The target is a nucleotidyl transferase of the AbiEii/AbiGii toxin family, from Planctomycetota.

Target sequence: MSEPEEYLALKQLTDVLDDLKIDYAIGGSIASSLYGKVRFTQDADMMVTALGDKAEQLYNVLKESFYVSKEAMYQAISNRDSFNIIHLKSAFKIDIFVQKDDDFHRQVFLRRKKVKLDESIGHLFDIVSAEDIILLKLQWYQSAGCVSERQWSDVLGVLAVQSQILDMKYLRICSEKLALSDILQKAISESQTQRFL

The starting design is an 82-residue minibinder: NDAKEHIKKVRKQVARLIAAGDIKNALKGLKVGMLVGEFDANFAKAKLKATSSKKEKKKNQDDIDFFKSAYREFRAIYKALQ

This is the structural model for those sequences.
């Protein structure tokens, strides 16, 4: 889990996004730690909707408290890719992913959960659902050549901890559409074996 | 937000914080500088790959060298303060 200072930096970002009516969903290790086995994370991953004509406003507000490269931001918007921002006071890095233009990523936004990440802050953040963080991490894991033990362990943790409440029908249907069926089945099998051990 | 100007600001801020004995905030500033240096060196590398112009390739290579040098400078100071 992140330190309280990092959650305050994240809140500073999400307050700006909310003011500009830019939808977001926090994913990555924050989401997998929320639903699965807790681990320390040094940065946050966040997906944002297409910015349209809001990009300039976002940049001008963000640059006051974050380092942000304008050129990198506009390139990420144009390519539906990612850029980094760095909270100047805390050095906390946030990776911002511009939403891909497909049905799965629209569905991720529709299925967001409002969650309190830290009791002392009390703020509700929009977080990727447990099912969708599994799918996103498997997608990333497969595209990176199936080498990240950390990403794999995150998936196994969510599967194990959430085993009684995960929508398994949704996971199987979406995994077929995303060509992740084999790797999802492997993850499910390994998460069950580790629970017995 | 100009990355090179930001590097210059980090240098000045860290120097003031060290002189004031505020090592915790100096370390945070150095970490910001290292992250900016790393990010902008990598961004310039990507631009170098994407361009065919000899003039633009040299400009991007100069940027890579600048940000790598800044990264090494901040990392050395960071390690010395640990």
């Amino acid at each position: 889990m992140s330190e309280p200072e990092e959650y305050l930096a994240l809140k500073q970002l999400t307050d700006v996004l909310d003011d500009l009516k830019i939808d977001y969903a926090i994913g990555g290790s924050i989401a997998s730690s929320l639903y699965g086995k807790v681990r320390f994370t040094q940065d946050a991953d966040m997906m944002v909707t297409a910015l349209g004509d809001k990009a300039e406003q976002l940049y001008n507000v963000l640059k006051e408290s974050f380092y942000v490269s304008k050129e990198a931001m506009y390139q990420a918007i144009s390519n539906r890719d990612s850029f980094n921002i760095i909270h100047l006071k805390s050095a906390f890095k946030i990776d911002i992913f511009v939403q891909k233009d497909d049905d799965f990523h629209r569905q991720v936004f529709l299925r967001r959960k409002k969650v309190k990440l830290d009791e002392s802050i009390g703020h509700l953040f929009d977080i990727v659902s447990a099912e969708d963080i599994i799918l996103l991490k498997l997608q990333w894991y497969q595209s990176a050549g199936c080498v990240s033990e950390r990403q794999w362990s995150d998936v196994l943790g969510v599967l194990a901890v959430q085993s009684q409440i995960l929508d398994m029908k949704y996971l199987r249907i979406c995994s077929e559409k995303l060509a992740l069926s084999d790797i999802l089945q492997k993850a499910i099998s390994e998460s069950q074996t580790q629970r017995f051990l | 937000n100009d990355a090179k100007e930001h590097i210059k600001k980090v240098r000045k801020q860290v120097a003031r914080l060290i002189a004031a004995g505020d090592i915790k905030n100096a370390l945070k500033g150095l970490k910001v500088g290292m992250l900016v240096g790393e990010f902008d060196a990598n961004f310039a590398k990507a631009k170098l790959k994407a361009t065919s112009s000899k003039k633009e390739k040299k400009k991007n290579q100069d940027d890579i060298d600048f940000f790598k040098s800044a990264y090494r400078e901040f990392r050395a100071i960071y390690k010395a303060l640990q």

The site on the target includes loop residues Y67, S69 and L88, helix residues E5, K70, E71, A72 and Q75, and strand residues N84, I86, A91 and K93. All structures and binding outcomes here are computed predictions, not measurements. Each mutant is made from, and compared with, the best design so far, called the reference.

Q: Would a mutant with F to V at position 39 and F to E at position 43 be predicted to bind less well than the starting design?

A: Yes, it is predicted to bind less well. On the binder's second helix, V39 still touches target N84. Binder F43 lies against target E71, A72 and Q75, whereas E43 packs only against A72 and brings its negative charge near E71. Binder H6 also loses target L88. Charge repulsion is a plausible cause, but the effects of the two mutations cannot be separated.

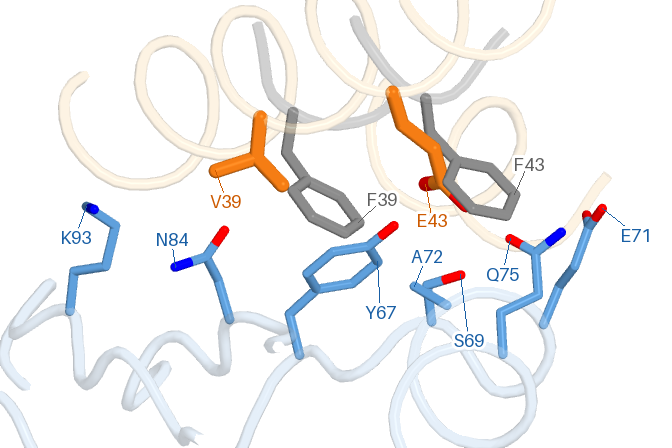
F to V at 39 and F to E at 43, with old side chains gray, new ones orange and target residues, including E71, A72, Q75 and N84, blue. In every panel, a dashed line is a polar contact in that particular model; the text goes by what most predictions agree on, which may be fewer bonds.

Q: True or false: H to R at position 6 weakens predicted binding.

A: False; predicted binding strengthens, and this mutant becomes the reference. On the binder's first helix, both histidine and arginine rest against target Y67 and L88, so the contacts alone do not explain the gain. A longer, more flexible side chain may fit these loop residues better.

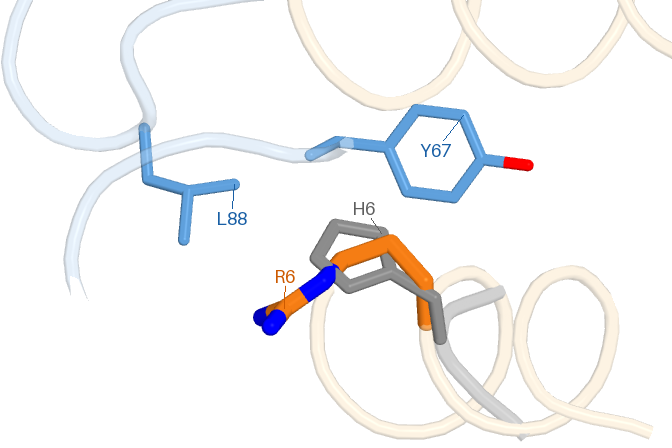
H to R at position 6, beside target Y67 and L88.

Q: Would K to H at position 47 be expected to compromise the binder's hold?

A: Yes, the modelled hold is far weaker. Binder K47, on the second helix, lies against target E71 and forms a salt bridge with it. H47 keeps no lasting contact, the binder shifts, and its F39 leaves target A72. Histidine is shorter and mostly uncharged at neutral pH, which probably makes it a poor partner for this glutamate.

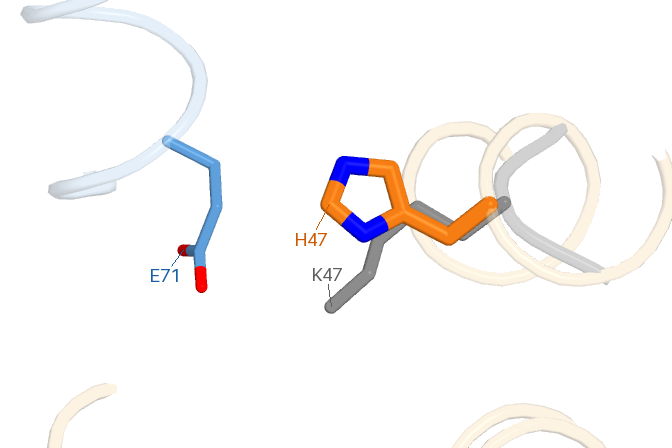
K to H at position 47, near target E71, with the reference laid onto the mutant's pose.

Q: Suppose K to M at position 31 and K to H at position 47 are introduced together. What happens to binding?

A: It is predicted to weaken greatly. In the reference, the second helix sets K31 against target A91 and pairs K47 with target E71. The mutant cannot be placed reliably on the target, so its contacts are unknown. Since H47 alone is already very costly, this says little about M31.

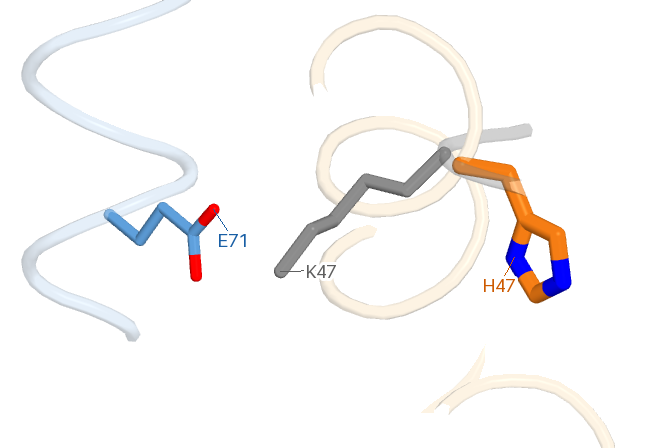
K to H at position 47, near target E71, with the mutant laid onto the reference's pose.

Q: Would dropping V to I at position 36 from the panel mean missing a better binder?

A: No, it is predicted to bind about the same, and the reference keeps V36. Either side chain reaches from the second helix to target Y67. Both are branched and hydrophobic, and the extra carbon seems to be tolerated without adding anything.

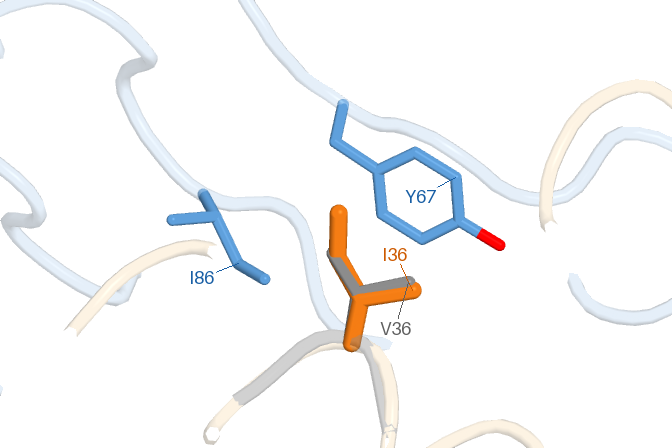
V to I at position 36, with target Y67 and I86.

Q: Would the mutant with L to A at position 35 bind less well than the reference?

A: Yes, far less well in the prediction. Alanine at this second-helix position still touches target I86, as leucine does, but binder K31 loses target A91. A methyl group probably covers too little of the hydrophobic strand surface, so a contact can persist while contributing much less.

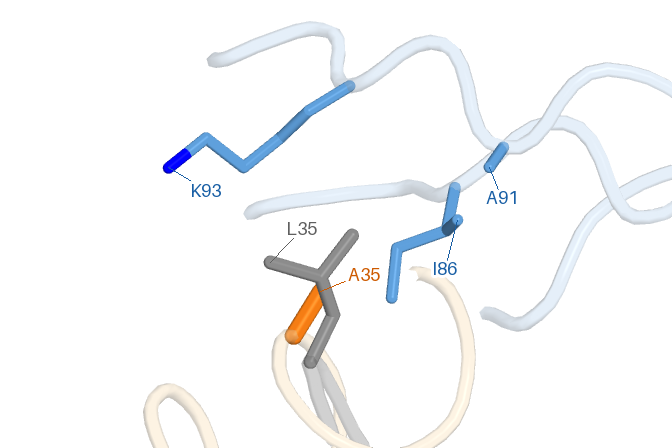
L to A at position 35, with target I86, A91 and K93.

Q: True or false: R to M at position 6 makes a weaker binder.

A: False; computed binding barely shifts, and R6 stays. Methionine meets target Y67 and L88 just as arginine does. Taken with the histidine result, this suggests that length and flexibility matter more here than positive charge.

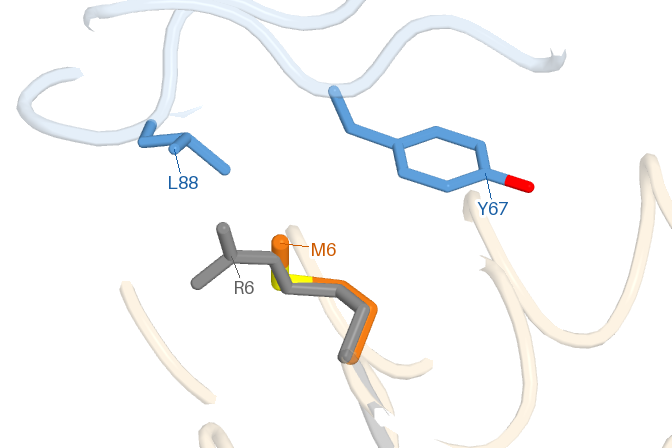
R to M at position 6, beside target Y67 and L88.

Q: Would K to F at position 31, with V to Y at position 32, likely compromise the hold on the target?

A: Yes, the predicted hold suffers badly. In the reference, binder K31 touches target A91, while binder V32 nestles among target I86, L88 and A91. No dependable bound arrangement emerges for the mutant. The aromatic rings may crowd this patch, though neither mutation can be blamed individually.

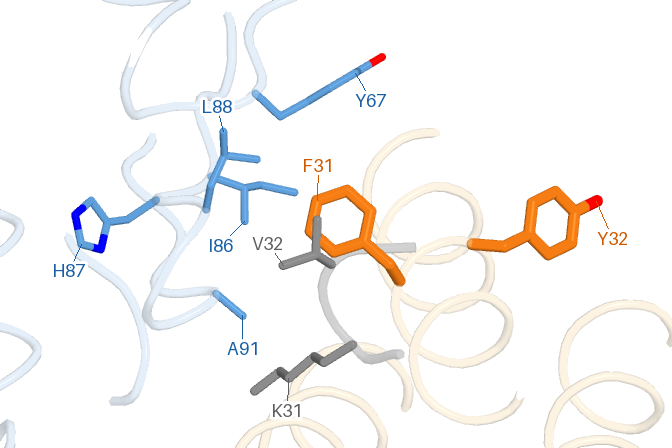
K to F at 31 and V to Y at 32, with target residues including I86, L88 and A91.

Q: Suppose A to Y at position 3 is introduced. How does binding respond?

A: It is expected to fall sharply. Binder A3, near the start of the first helix, sits against target Y67. With tyrosine there, the binder's placement becomes too uncertain to assign contacts. A likely reading is that the helix passes too close to the target loop to admit a large ring.

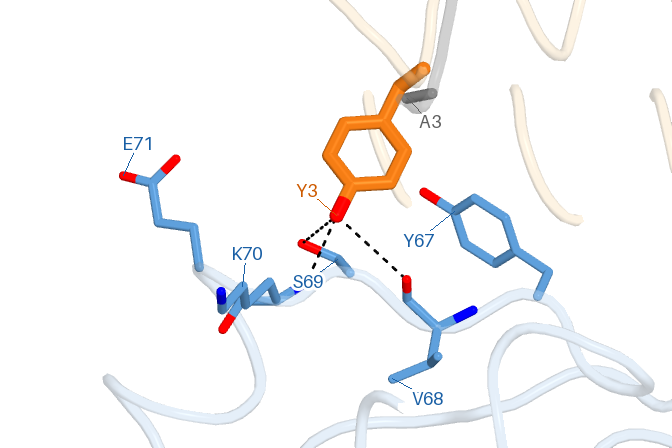
A to Y at position 3, with target Y67 through E71.

Q: Would leaving out the mutant with A to V at position 3 and D to H at position 40 mean missing a better binder?

A: No, predicted binding declines steeply. Both original residues engage target Y67, binder A3 by packing and binder D40 by a hydrogen bond from the second helix. The mutant has no trustworthy placement. Added bulk at 3, loss of the carboxylate at 40, or both could be responsible.

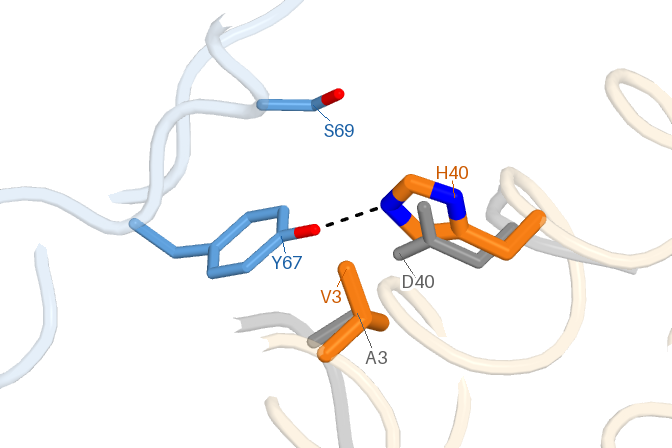
A to V at 3 and D to H at 40, with target Y67 and S69.

Q: Would the mutant with A to G at position 3 bind less well than the reference?

A: No, it is predicted to bind better, and it becomes the reference, carrying G3 and R6. Alanine's packing against target Y67 gives way to a hydrogen bond from the glycine backbone to that residue. Binder D2 now touches target S69 and hydrogen-bonds to the backbone of target K70, while binder F39 trades target A72 for I86. Removing the methyl group probably lets the first helix settle closer to the loop, consistent with the poor showing of the mutants with larger residues here.

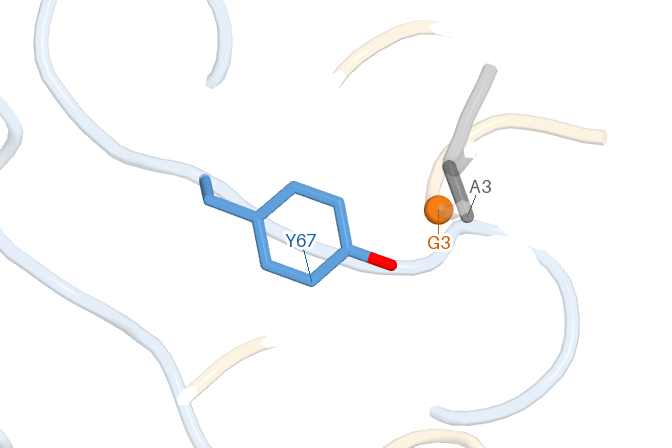
A to G at position 3, beside target Y67.

Q: True or false: F to H at position 43 weakens binding.

A: True, modelled binding becomes much weaker. Histidine retains phenylalanine's contacts with target E71 and A72 but loses Q75. The binder moves, and its D2 parts from target S69 and K70. A smaller, more polar ring apparently cannot seat the binder as well against this target helix.

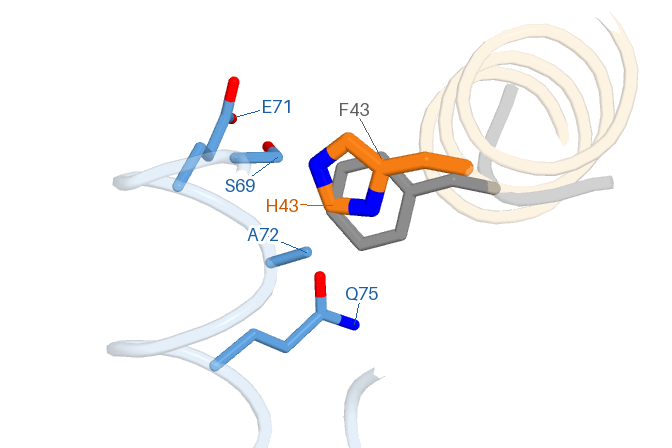
F to H at position 43, with target S69, E71, A72 and Q75.

Q: Would F to V at position 43 likely loosen the binder's hold?

A: Yes, the predicted loss is large. Where phenylalanine spans target E71, A72 and Q75, valine only grazes E71, and binder D2 loses target S69. Hydrophobic character alone seems insufficient, and the position probably needs the reach and broad face of the phenyl ring.

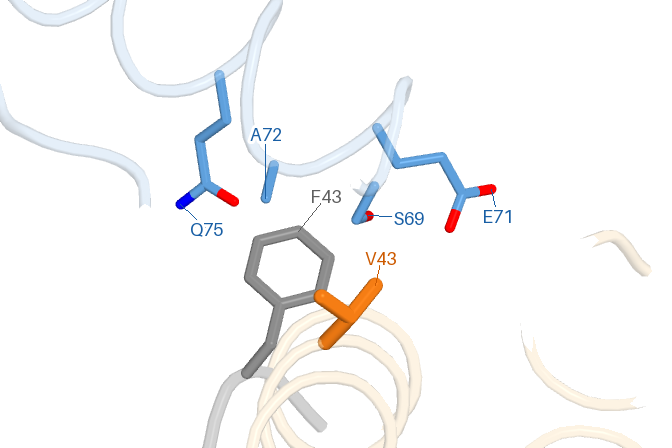
F to V at position 43, with target S69, E71, A72 and Q75.

Q: Suppose G to A at position 29 and F to S at position 39 are introduced. What happens to binding?

A: It is predicted to improve, and both mutations join the reference. Binder F39 lies against target N84, I86 and K93, whereas S39 hydrogen-bonds to N84. Binder D40 also gains packing against target Y67. Neither residue at binder position 29 keeps a contact with the target, though alanine generally favors helices and may steady the second one. The new hydrogen bond, a steadier helix or both could explain the gain, since neither mutation is tested alone.

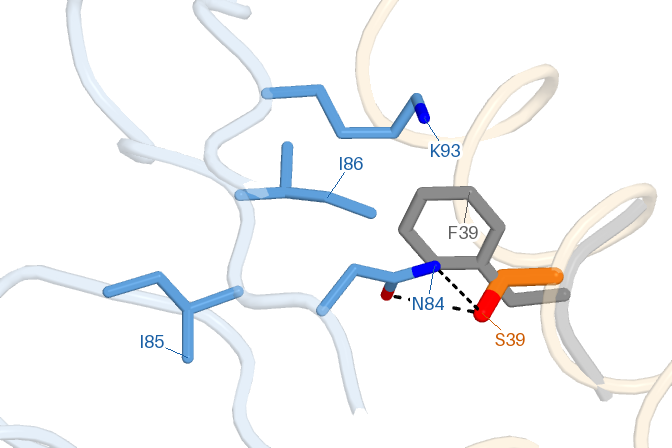
F to S at position 39, with target N84, I85, I86 and K93.

Q: Would dropping L to E at position 35 from the panel mean missing a better binder?

A: No, computed binding is far worse. In the current reference, binder L35 rests on target I86, A91 and K93, while the mutant cannot be positioned with confidence. Glutamate could in principle pair with that lysine, but burying a charge against the hydrophobic patch probably costs more than it returns.

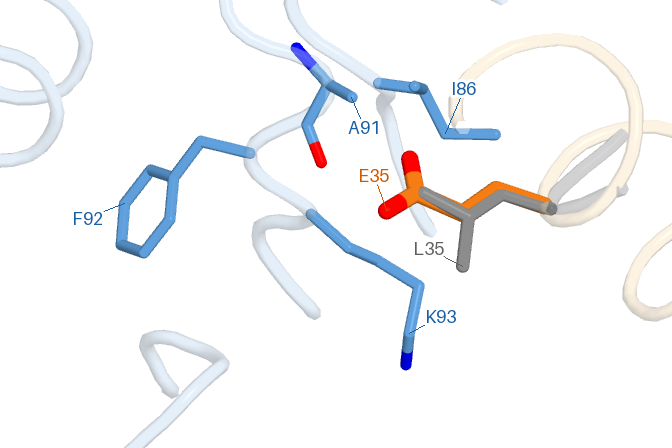
L to E at position 35, with target I86, A91, F92 and K93, and the mutant laid onto the reference's pose.

The best design overall carries A to G at position 3, H to R at 6, G to A at 29 and F to S at 39. It is predicted to bind far better than the start, with a confidently modelled interface.

Final sequence: NDGKERIKKVRKQVARLIAAGDIKNALKALKVGMLVGESDANFAKAKLKATSSKKEKKKNQDDIDFFKSAYREFRAIYKALQ

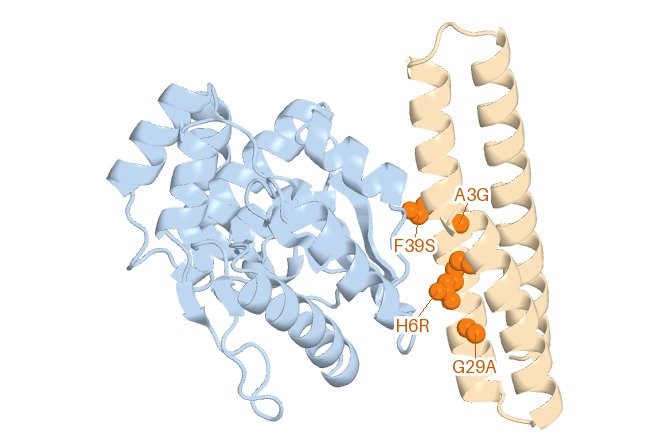
The whole final complex, with the target pale blue, the binder pale orange and side chains that differ from the start as orange spheres.

The predictions favor a binder whose second helix offers a sizeable hydrophobic residue, L35, to target I86, A91 and K93, a broad nonpolar ring, F43, to target E71, A72 and Q75, and a long positive side chain, K47, to target E71. On the first helix, they favor glycine at 3 beside target Y67, and arginine or methionine at 6 against target Y67 and L88. Valine and isoleucine serve about equally at binder position 36, and small, polar S39 is favored together with A29.

The best design also keeps a salt bridge from binder K28 to target E5, binder K31 and V32 against target A91, and a hydrogen bond from binder D40 to target Y67, though their individual contributions are untested. The predictions argue against bulk at 3, paired aromatic rings at 31 and 32, a tiny or acidic residue at 35, smaller or more polar residues at 43, and histidine at 47.